The target is a DUF2577 domain-containing protein from Macrococcus.

Target sequence: MQFQITLDELKQYWSVVTDDLGDMIIEKKVPGNLVMHKVMTLLNVPEVISNQATFKNEVFVDERLFLDLFQANDMIEYKVTYGRQLKLAGTIQLK

Starting nanobody, numbered sequentially along the chain: EVQVVESGGGLVQPGGSLRLSCAASGFTTGNIVSVYGWYRQAPGNQHERVAVIYRNGSTNYPDSVKGRFTISRDNAKNTGYLQMNSLKSEDTAVYYCATLGIDDKRRIRAYWGQGTQVTVSS

All structures and changes in binding described here come from computational prediction, not from measurement.

The first mutant changes two residues in the binder's CDR3, Leu100 to Ala and Ala110 to Phe. Leu100 rests against target Gln12 and Tyr13, while Ala110 touches Gln12 and hydrogen bonds to it through the backbone. The pair is predicted to be strongly deleterious, and the starting design remains the current lead. No reliable binding pose emerges, so there are no new contacts to inspect. Shortening the leucine may leave a gap, and the added ring may crowd the target helix, but the two effects cannot be separated.

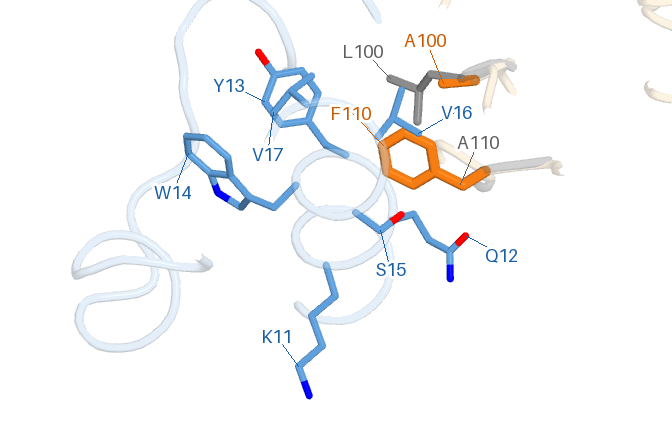
Leu100 to Ala and Ala110 to Phe, overlaid on the earlier pose near target Gln12, Tyr13 and Val16, with old side chains gray, new ones orange and target residues blue. Here and below, any dashes link polar atoms that lie close in one sampled model; the text counts only contacts that most of the models share.

In CDR1, the next mutant combines Ile32 to Thr with Ser34 to His. Ile32 only grazes target His37, whereas Ser34 lies against it and forms a hydrogen bond. These edits are predicted to be deleterious. The binder shifts, and neither new residue keeps a consistent contact with the target. Loss of the serine's hydrogen bond is one plausible cause.

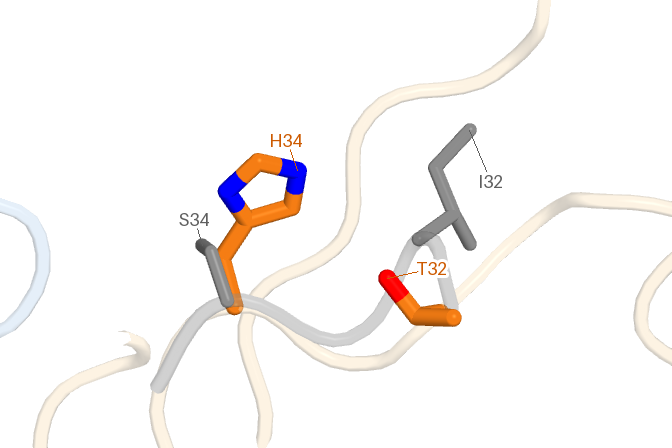
Ile32 to Thr and Ser34 to His, with the old binder overlaid on the new pose and no target residue near enough to draw.

Ile32 to Gly comes together with Arg109 to Gly. Ile32 has only its light contact with target His37, while Arg109, in CDR3, forms a salt bridge with target Asp8 and leans on Gln12. The predicted effect is deleterious. The binder adopts a different pose in which neither glycine holds the target. Removing a charge pair and making two loops more flexible could both contribute.

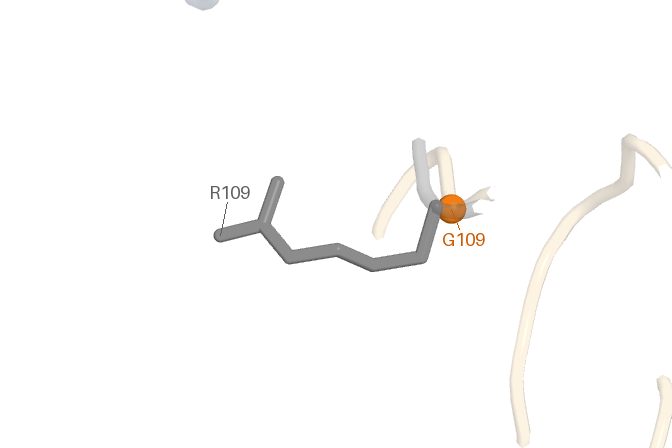
Arg109 to Gly, with the old binder placed on the new pose and no target residue within drawing range.

Another mutant carries Ser34 to Gly and, in CDR2, Val52 to Leu. Ser34 hydrogen bonds to target His37, and Val52 makes a hydrophobic contact with target Val17. Together the edits are predicted to be strongly deleterious. The binder can no longer be placed with confidence. Glycine lacks the serine hydroxyl, and leucine may be too long for the space beside Val17, though neither explanation is tested alone.

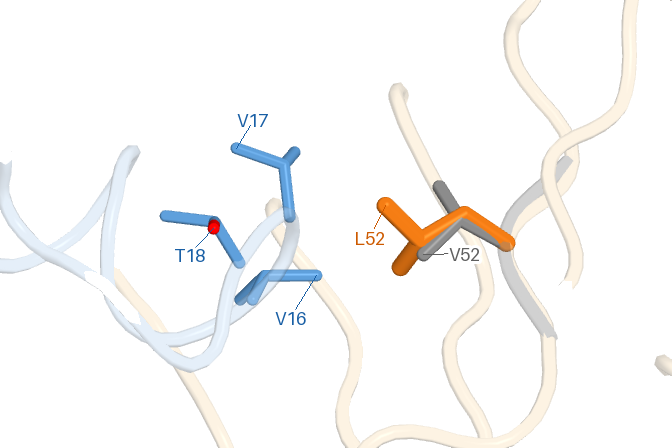
Val52 to Leu, overlaid on the earlier pose beside target Val16, Val17 and Thr18.

Gly30 to Ser and Val33 to Ser alter two CDR1 residues that have no stable contact with the target. This mutant is predicted to be beneficial and becomes the current lead, so both serines carry forward. Ser30 just brushes target Pro46, Ser33 has no regular partner, and binder Leu100 loses its contact with target Gln12. These contacts do not explain the gain, which might instead reflect a change in the loop's preferred shape.

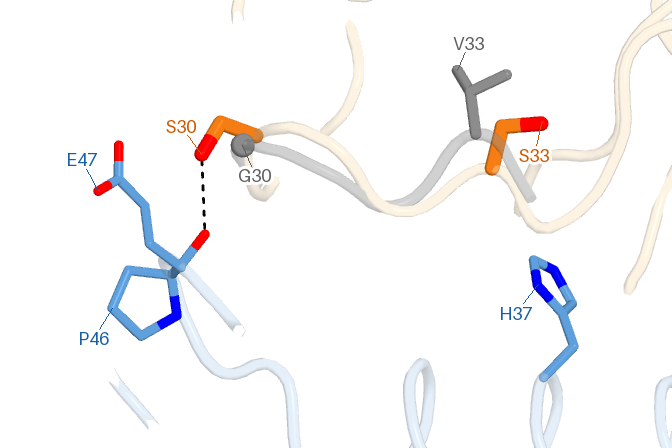
Gly30 to Ser and Val33 to Ser, with target His37, Pro46 and Glu47.

Ala110 to Ser adds a single hydroxyl group to a residue that sits against target Gln12 and bonds to it through the backbone. The edit is predicted to be strongly deleterious. The complex has no dependable pose, so the reason is uncertain. A polar group may be costly here if it must shed water to fit close against the target helix.

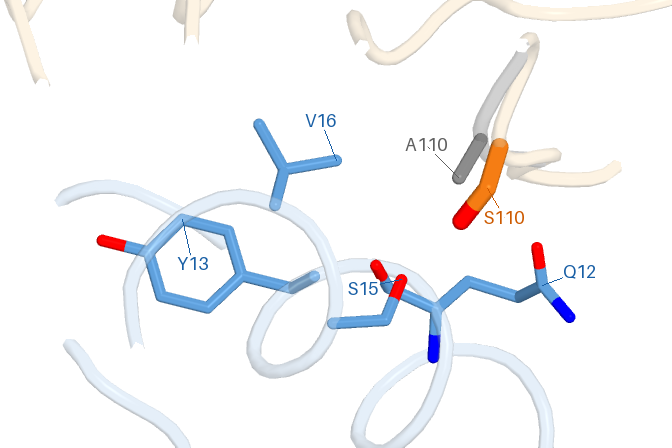
Ala110 to Ser, overlaid on the earlier pose with target Gln12, Tyr13, Ser15 and Val16.

Two arginines change next, Arg55 to Asn in CDR2 and Arg106 to Asn in CDR3. In the current lead both make only glancing contacts, Arg55 with target Met40 and Val48, and Arg106 with target Glu9, Lys38, Thr41 and Leu42. The combination is predicted to be strongly beneficial, and both edits join the current lead. Asn55 settles against target Asn33, while Asn106 skims Glu9 and Lys38. Elsewhere, binder Ser30 gains a backbone-to-backbone hydrogen bond with target Val45 and a contact with Val48, and binder Val35 reaches target Tyr13. Removing long, charged side chains that make little contact may let the binder seat more closely, although the share of each edit is unknown.

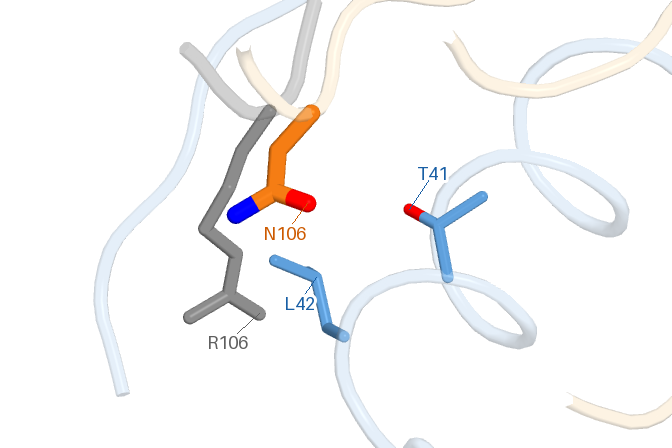
Arg106 to Asn, shown with target Thr41 and Leu42.

Thr29 to Phe replaces a small polar CDR1 residue that touches target Asn44. The change is predicted to be beneficial, and the current lead now includes Phe29. The ring keeps the Asn44 contact and extends across target His37, Met40 and Thr41, while neighboring binder Thr28 gains a hydrogen bond to Asn44. His37, Met40 and Thr41 lie on one face of a helix, and a broad aromatic side chain probably covers that surface better than threonine can.

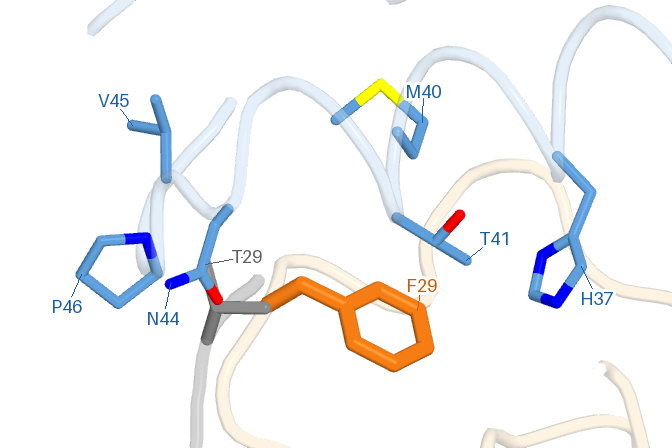
Thr29 to Phe, with target His37, Met40, Thr41 and Asn44.

Further along CDR1, Asn31 to Ser is paired with Ser34 to Glu. Both original residues now touch target His37 only lightly. The mutant is predicted to be strongly deleterious. Glu34 lies against His37 and Ser31 has no lasting contact, but binder Thr28 loses its hydrogen bond and Phe29 leaves target Met40 and Asn44. Accommodating a longer, charged side chain may displace the start of the loop, though the edit at position 31 could also matter.

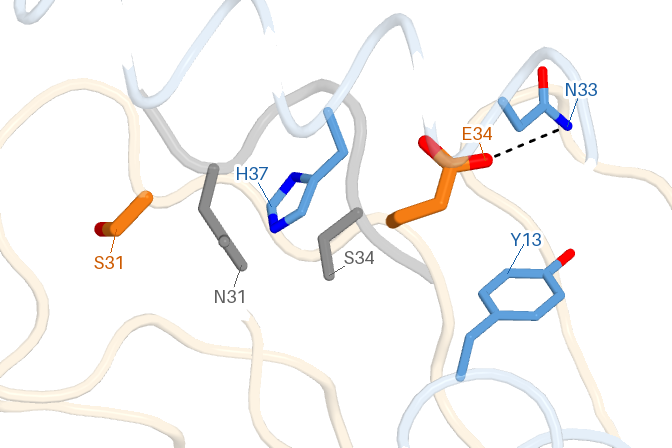
Asn31 to Ser and Ser34 to Glu, with target Tyr13, Asn33 and His37.

The next mutant has Ser33 to Asn and Ile108 to Val. In the current lead, Ser33 has come to rest on target Met36 and His37 and hydrogen bonds to Asn51. Ile108, in CDR3, fits among target Glu9, Leu34, His37 and Lys38, with a backbone hydrogen bond to Glu9. The prediction is that the pair is deleterious. Both hydrogen bonds survive, but binder Asn33 trades Met36 for Met40, and Val108 no longer reaches Lys38. Valine may underfill its site, or asparagine may fit less neatly than serine.

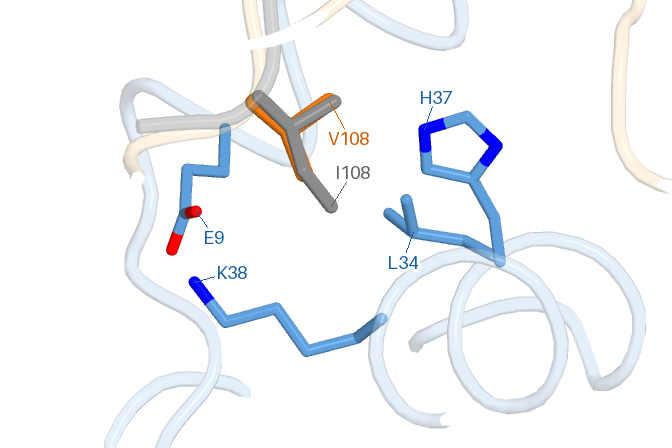
Ile108 to Val, among target Glu9, Leu34, His37 and Lys38.

Ala110 to Asn changes a residue whose contact in the current lead is its backbone hydrogen bond to target Gln12. This edit is predicted to be strongly deleterious. Asn110 keeps that bond, adds others to the Gln12 backbone and target Ser15, and touches Val16. Binder Tyr39 also gains contacts with target Thr18 and Asp19. The contacts therefore do not account for the result. As with serine here, the cost of removing water from a polar side chain may outweigh any bonds it forms.

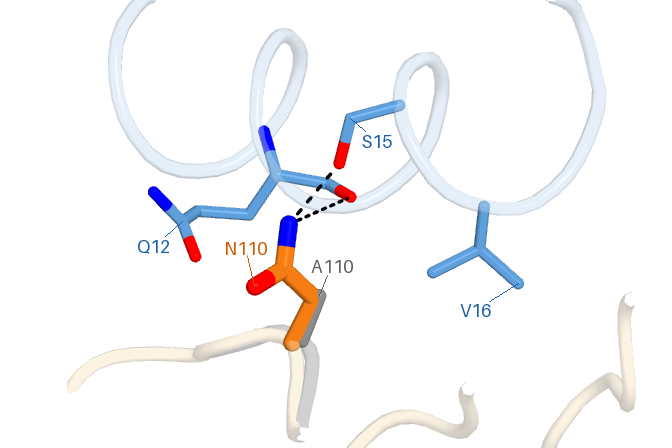
Ala110 to Asn, beside target Gln12, Ser15 and Val16.

Ile108 to Tyr puts an aromatic ring where isoleucine meets target Glu9, Leu34, His37 and Lys38. A strongly deleterious effect is predicted. Tyr108 retains the backbone bond and most of these neighbors but loses Lys38. Although binder Leu100 regains target Gln12, Phe29 parts from target Met40 and Ser33 from target Met36. The large, flat ring probably fits poorly between the two target helices, disturbing how CDR1 sits.

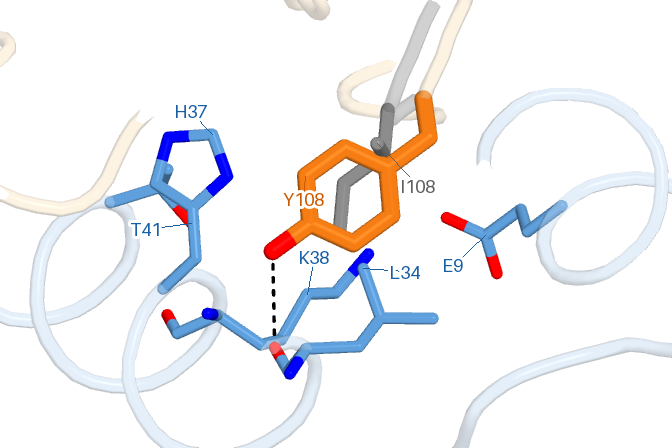
Ile108 to Tyr, with target Glu9, Leu34, His37, Lys38 and Thr41.

Ser33 to Phe is combined with Ile108 to Leu. Ser33 contacts target Met36, His37 and Asn51, and Ile108 spans target Glu9, Leu34, His37 and Lys38. The mutant is predicted to be strongly deleterious. Phe33 lies on Met40 and Asn51 and bonds to His37 through its backbone, while Leu108 loses His37. Binder Asn55 and Leu100 gain contacts, but Phe29 comes off His37 and Met40, and Ser30 loses its backbone bond to target Val45. Bulk at position 33 may push CDR1 out of place, and leucine's different branching could add to the cost.

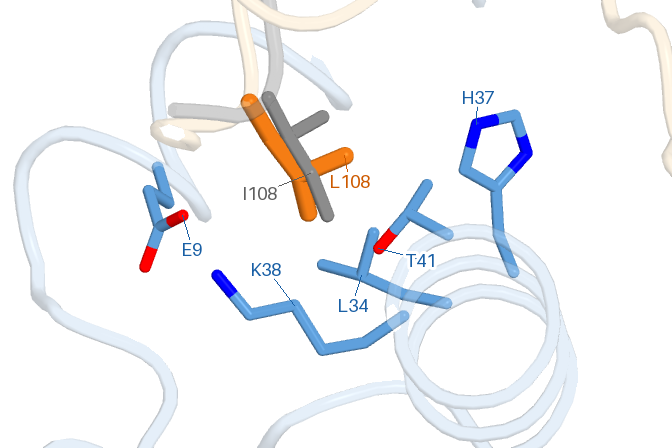
Ile108 to Leu, near target Glu9, Leu34, His37 and Lys38.

Asn31 to Ser and Asn55 to Pro affect residues at the fringe of the interface, with Asn31 grazing target His37 and Asn55 now only brushing target Asn33 and Met36. Jointly they are predicted to be deleterious. Pro55 rests more fully on both its neighbors, while Ser31 has no steady partner. In CDR1, Ser30 gains target Pro46 and Ser34 engages target His37 and Met40, but Ser30 and Ile32 leave target Val48, and Ser33 leaves Met36. With gains and losses so mixed, the contacts offer no clear cause.

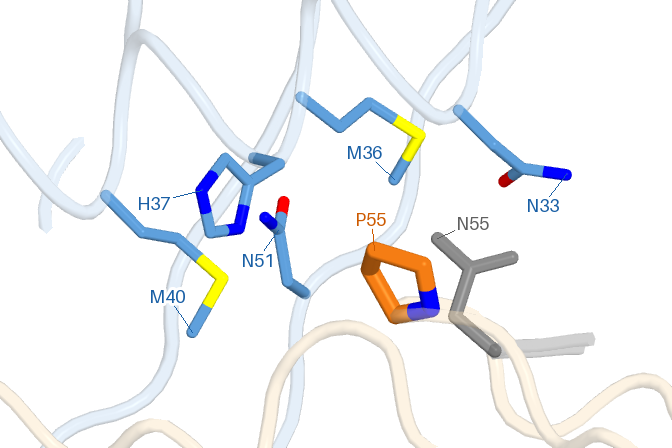
Asn55 to Pro, with target Asn33, Met36, His37, Met40 and Asn51.

Ser33 to Arg accompanies Leu100 to Phe. The serine touches target Met36 and His37 and bonds to Asn51, and the leucine lies against target Tyr13 and His37. This pairing is predicted to be strongly deleterious. Phe100 keeps those neighbors and adds target Val16, but Arg33 finds no stable contact. Binder Asn31 and Ile32 pick up contacts, while Thr28 loses its hydrogen bond and Phe29 loses His37 and Met40. The losses cluster in CDR1, suggesting that arginine is hard to accommodate, without ruling out a cost from Phe100.

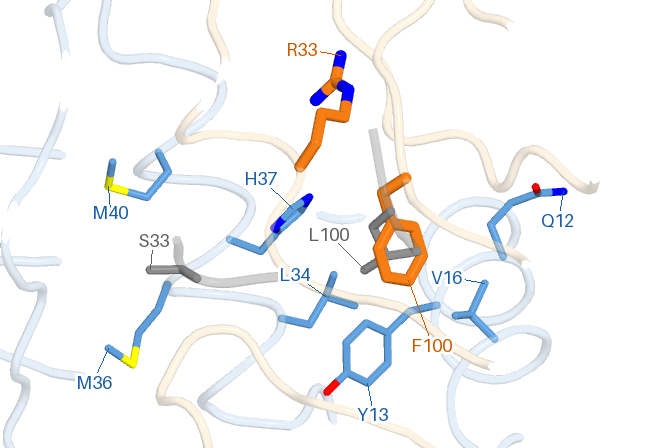
Ser33 to Arg and Leu100 to Phe, with target Tyr13, Val16, Met36, His37 and Met40.

Adjacent CDR3 residues change in the mutant with Leu100 to Ile and Gly101 to Leu. Leu100 contacts target Tyr13 and His37, and Gly101 just reaches His37. The outcome is predicted to be strongly deleterious. No trustworthy pose is available to explain it. Isoleucine branches closer to the backbone than leucine, and replacing glycine adds bulk and restricts backbone angles, so either edit could distort the loop.

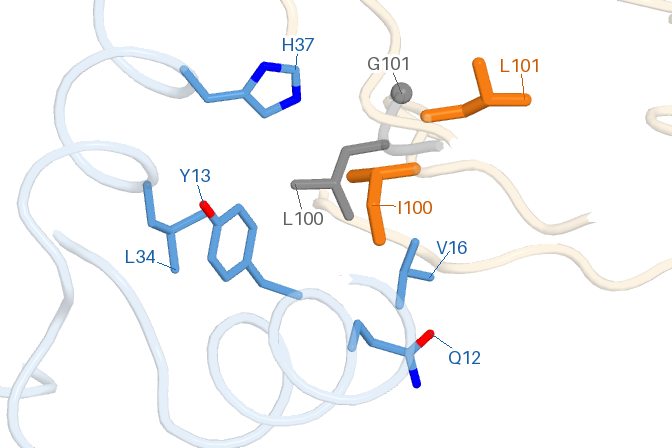
Leu100 to Ile and Gly101 to Leu, overlaid on the earlier pose with target Tyr13, Leu34 and His37.

Ser33 to His and Val35 to Ile enlarge two CDR1 side chains. Ser33 meets target Met36, His37 and Asn51, while Val35 sits on a hydrophobic patch of target Tyr13, Val16 and Val17. The edits are predicted to be deleterious. His33 makes only faint contact with His37, and Ile35 keeps only Tyr13. Binder Asn55, Leu100 and Ala110 gain interactions, but Thr28 again loses its bond and Phe29 loses His37 and Met40. Extra volume at either position may hold the loop away from the target.

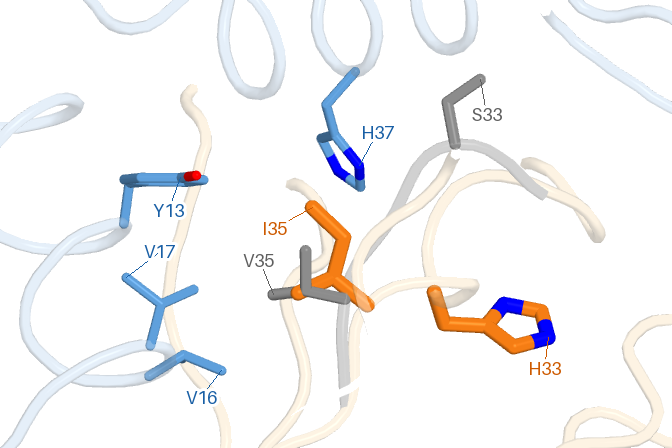
Ser33 to His and Val35 to Ile, with the old binder overlaid on the new pose near target Tyr13, Val16, Val17 and His37.

Arg109 to Trp exchanges a flexible, charged side chain lying against target Gln12 for a rigid aromatic one. It is predicted to be strongly deleterious. Trp109 still touches Gln12, as binder Leu100 and Ala110 now do, and binder Tyr54 reaches target Asn33. However, Thr28 and Ser30 lose their hydrogen bonds, and Phe29 loses target Met40. The ring may tilt the binder at the expense of CDR1. Positive charge near target Asp8 might also help, although the starting design's salt bridge is not seen in the current lead.

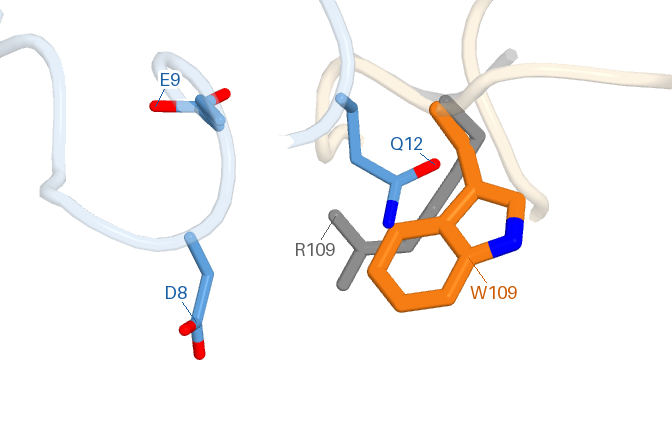
Arg109 to Trp, beside target Asp8, Glu9 and Gln12.

Ser33 to Leu, made alone, replaces the residue that rests on target Met36 and His37 and hydrogen bonds to Asn51. The edit is predicted to be strongly deleterious. Leu33 makes no persistent contact. Binder Leu100 gains target Val16 and Ala110 gains contact with target Gln12, but Thr28 loses its bond to target Asn44, and Phe29 slips from His37 and Met40. Position 33 can thus unsettle the loop by itself, probably because the site suits a small side chain able to hydrogen bond.

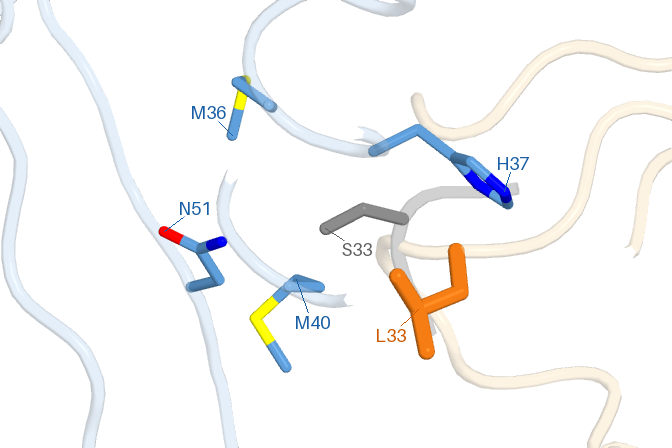
Ser33 to Leu, with target Met36, His37, Met40 and Asn51.

The best design overall carries Thr29 to Phe, Gly30 to Ser, Val33 to Ser, Arg55 to Asn and Arg106 to Asn. Its interface is modelled with confidence, and it is predicted to bind far better than the starting design.

Final sequence: EVQVVESGGGLVQPGGSLRLSCAASGFTFSNISSVYGWYRQAPGNQHERVAVIYNNGSTNYPDSVKGRFTISRDNAKNTGYLQMNSLKSEDTAVYYCATLGIDDKNRIRAYWGQGTQVTVSS

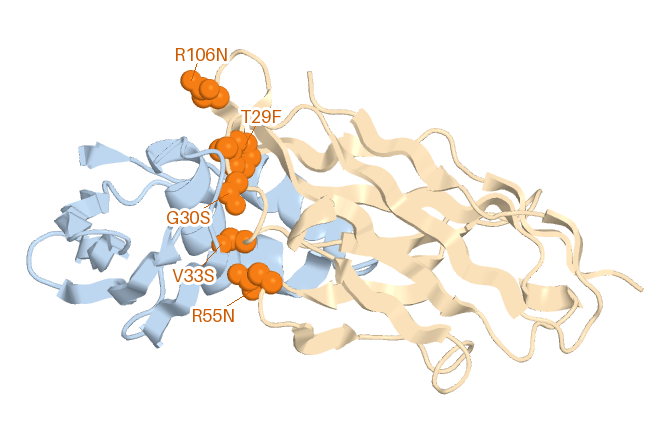
The whole final complex, with the target pale blue, the binder pale orange and side chains that differ from the start as orange spheres.

The predictions favor a binder that covers two target helices and the loops that follow them. On the first helix, target Tyr13, Val16 and Val17 meet the nonpolar or aromatic side chains of binder Val35, Val52, Tyr54, Ala98 and Leu100. Framework Tyr39 bonds to the target backbone at Ser15, Val16 and Thr18, and the backbones of binder Arg49 and Ala110 bond to target Asp19 and Gln12, respectively. Binder Ile108 bridges the helices, and no mutant with valine, leucine or tyrosine there does as well.

Along the second helix, the predictions favor an aromatic ring at binder position 29 over target His37, Met40 and Thr41, with binder Ile102 also on Thr41. Small polar residues support the ring, as binder Thr28, Ser30 and Ser33 hydrogen bond to target Asn44, Val45 and Asn51, respectively. Asparagines at binder positions 55 and 106 are preferred, as a pair, to arginines.

The clearest things to avoid in the binder are bulk at position 33, tyrosine at 108, tryptophan in place of Arg109 and polar replacements for Ala110. New contacts elsewhere are not predicted to pay off when they come at the cost of CDR1's fit against the target.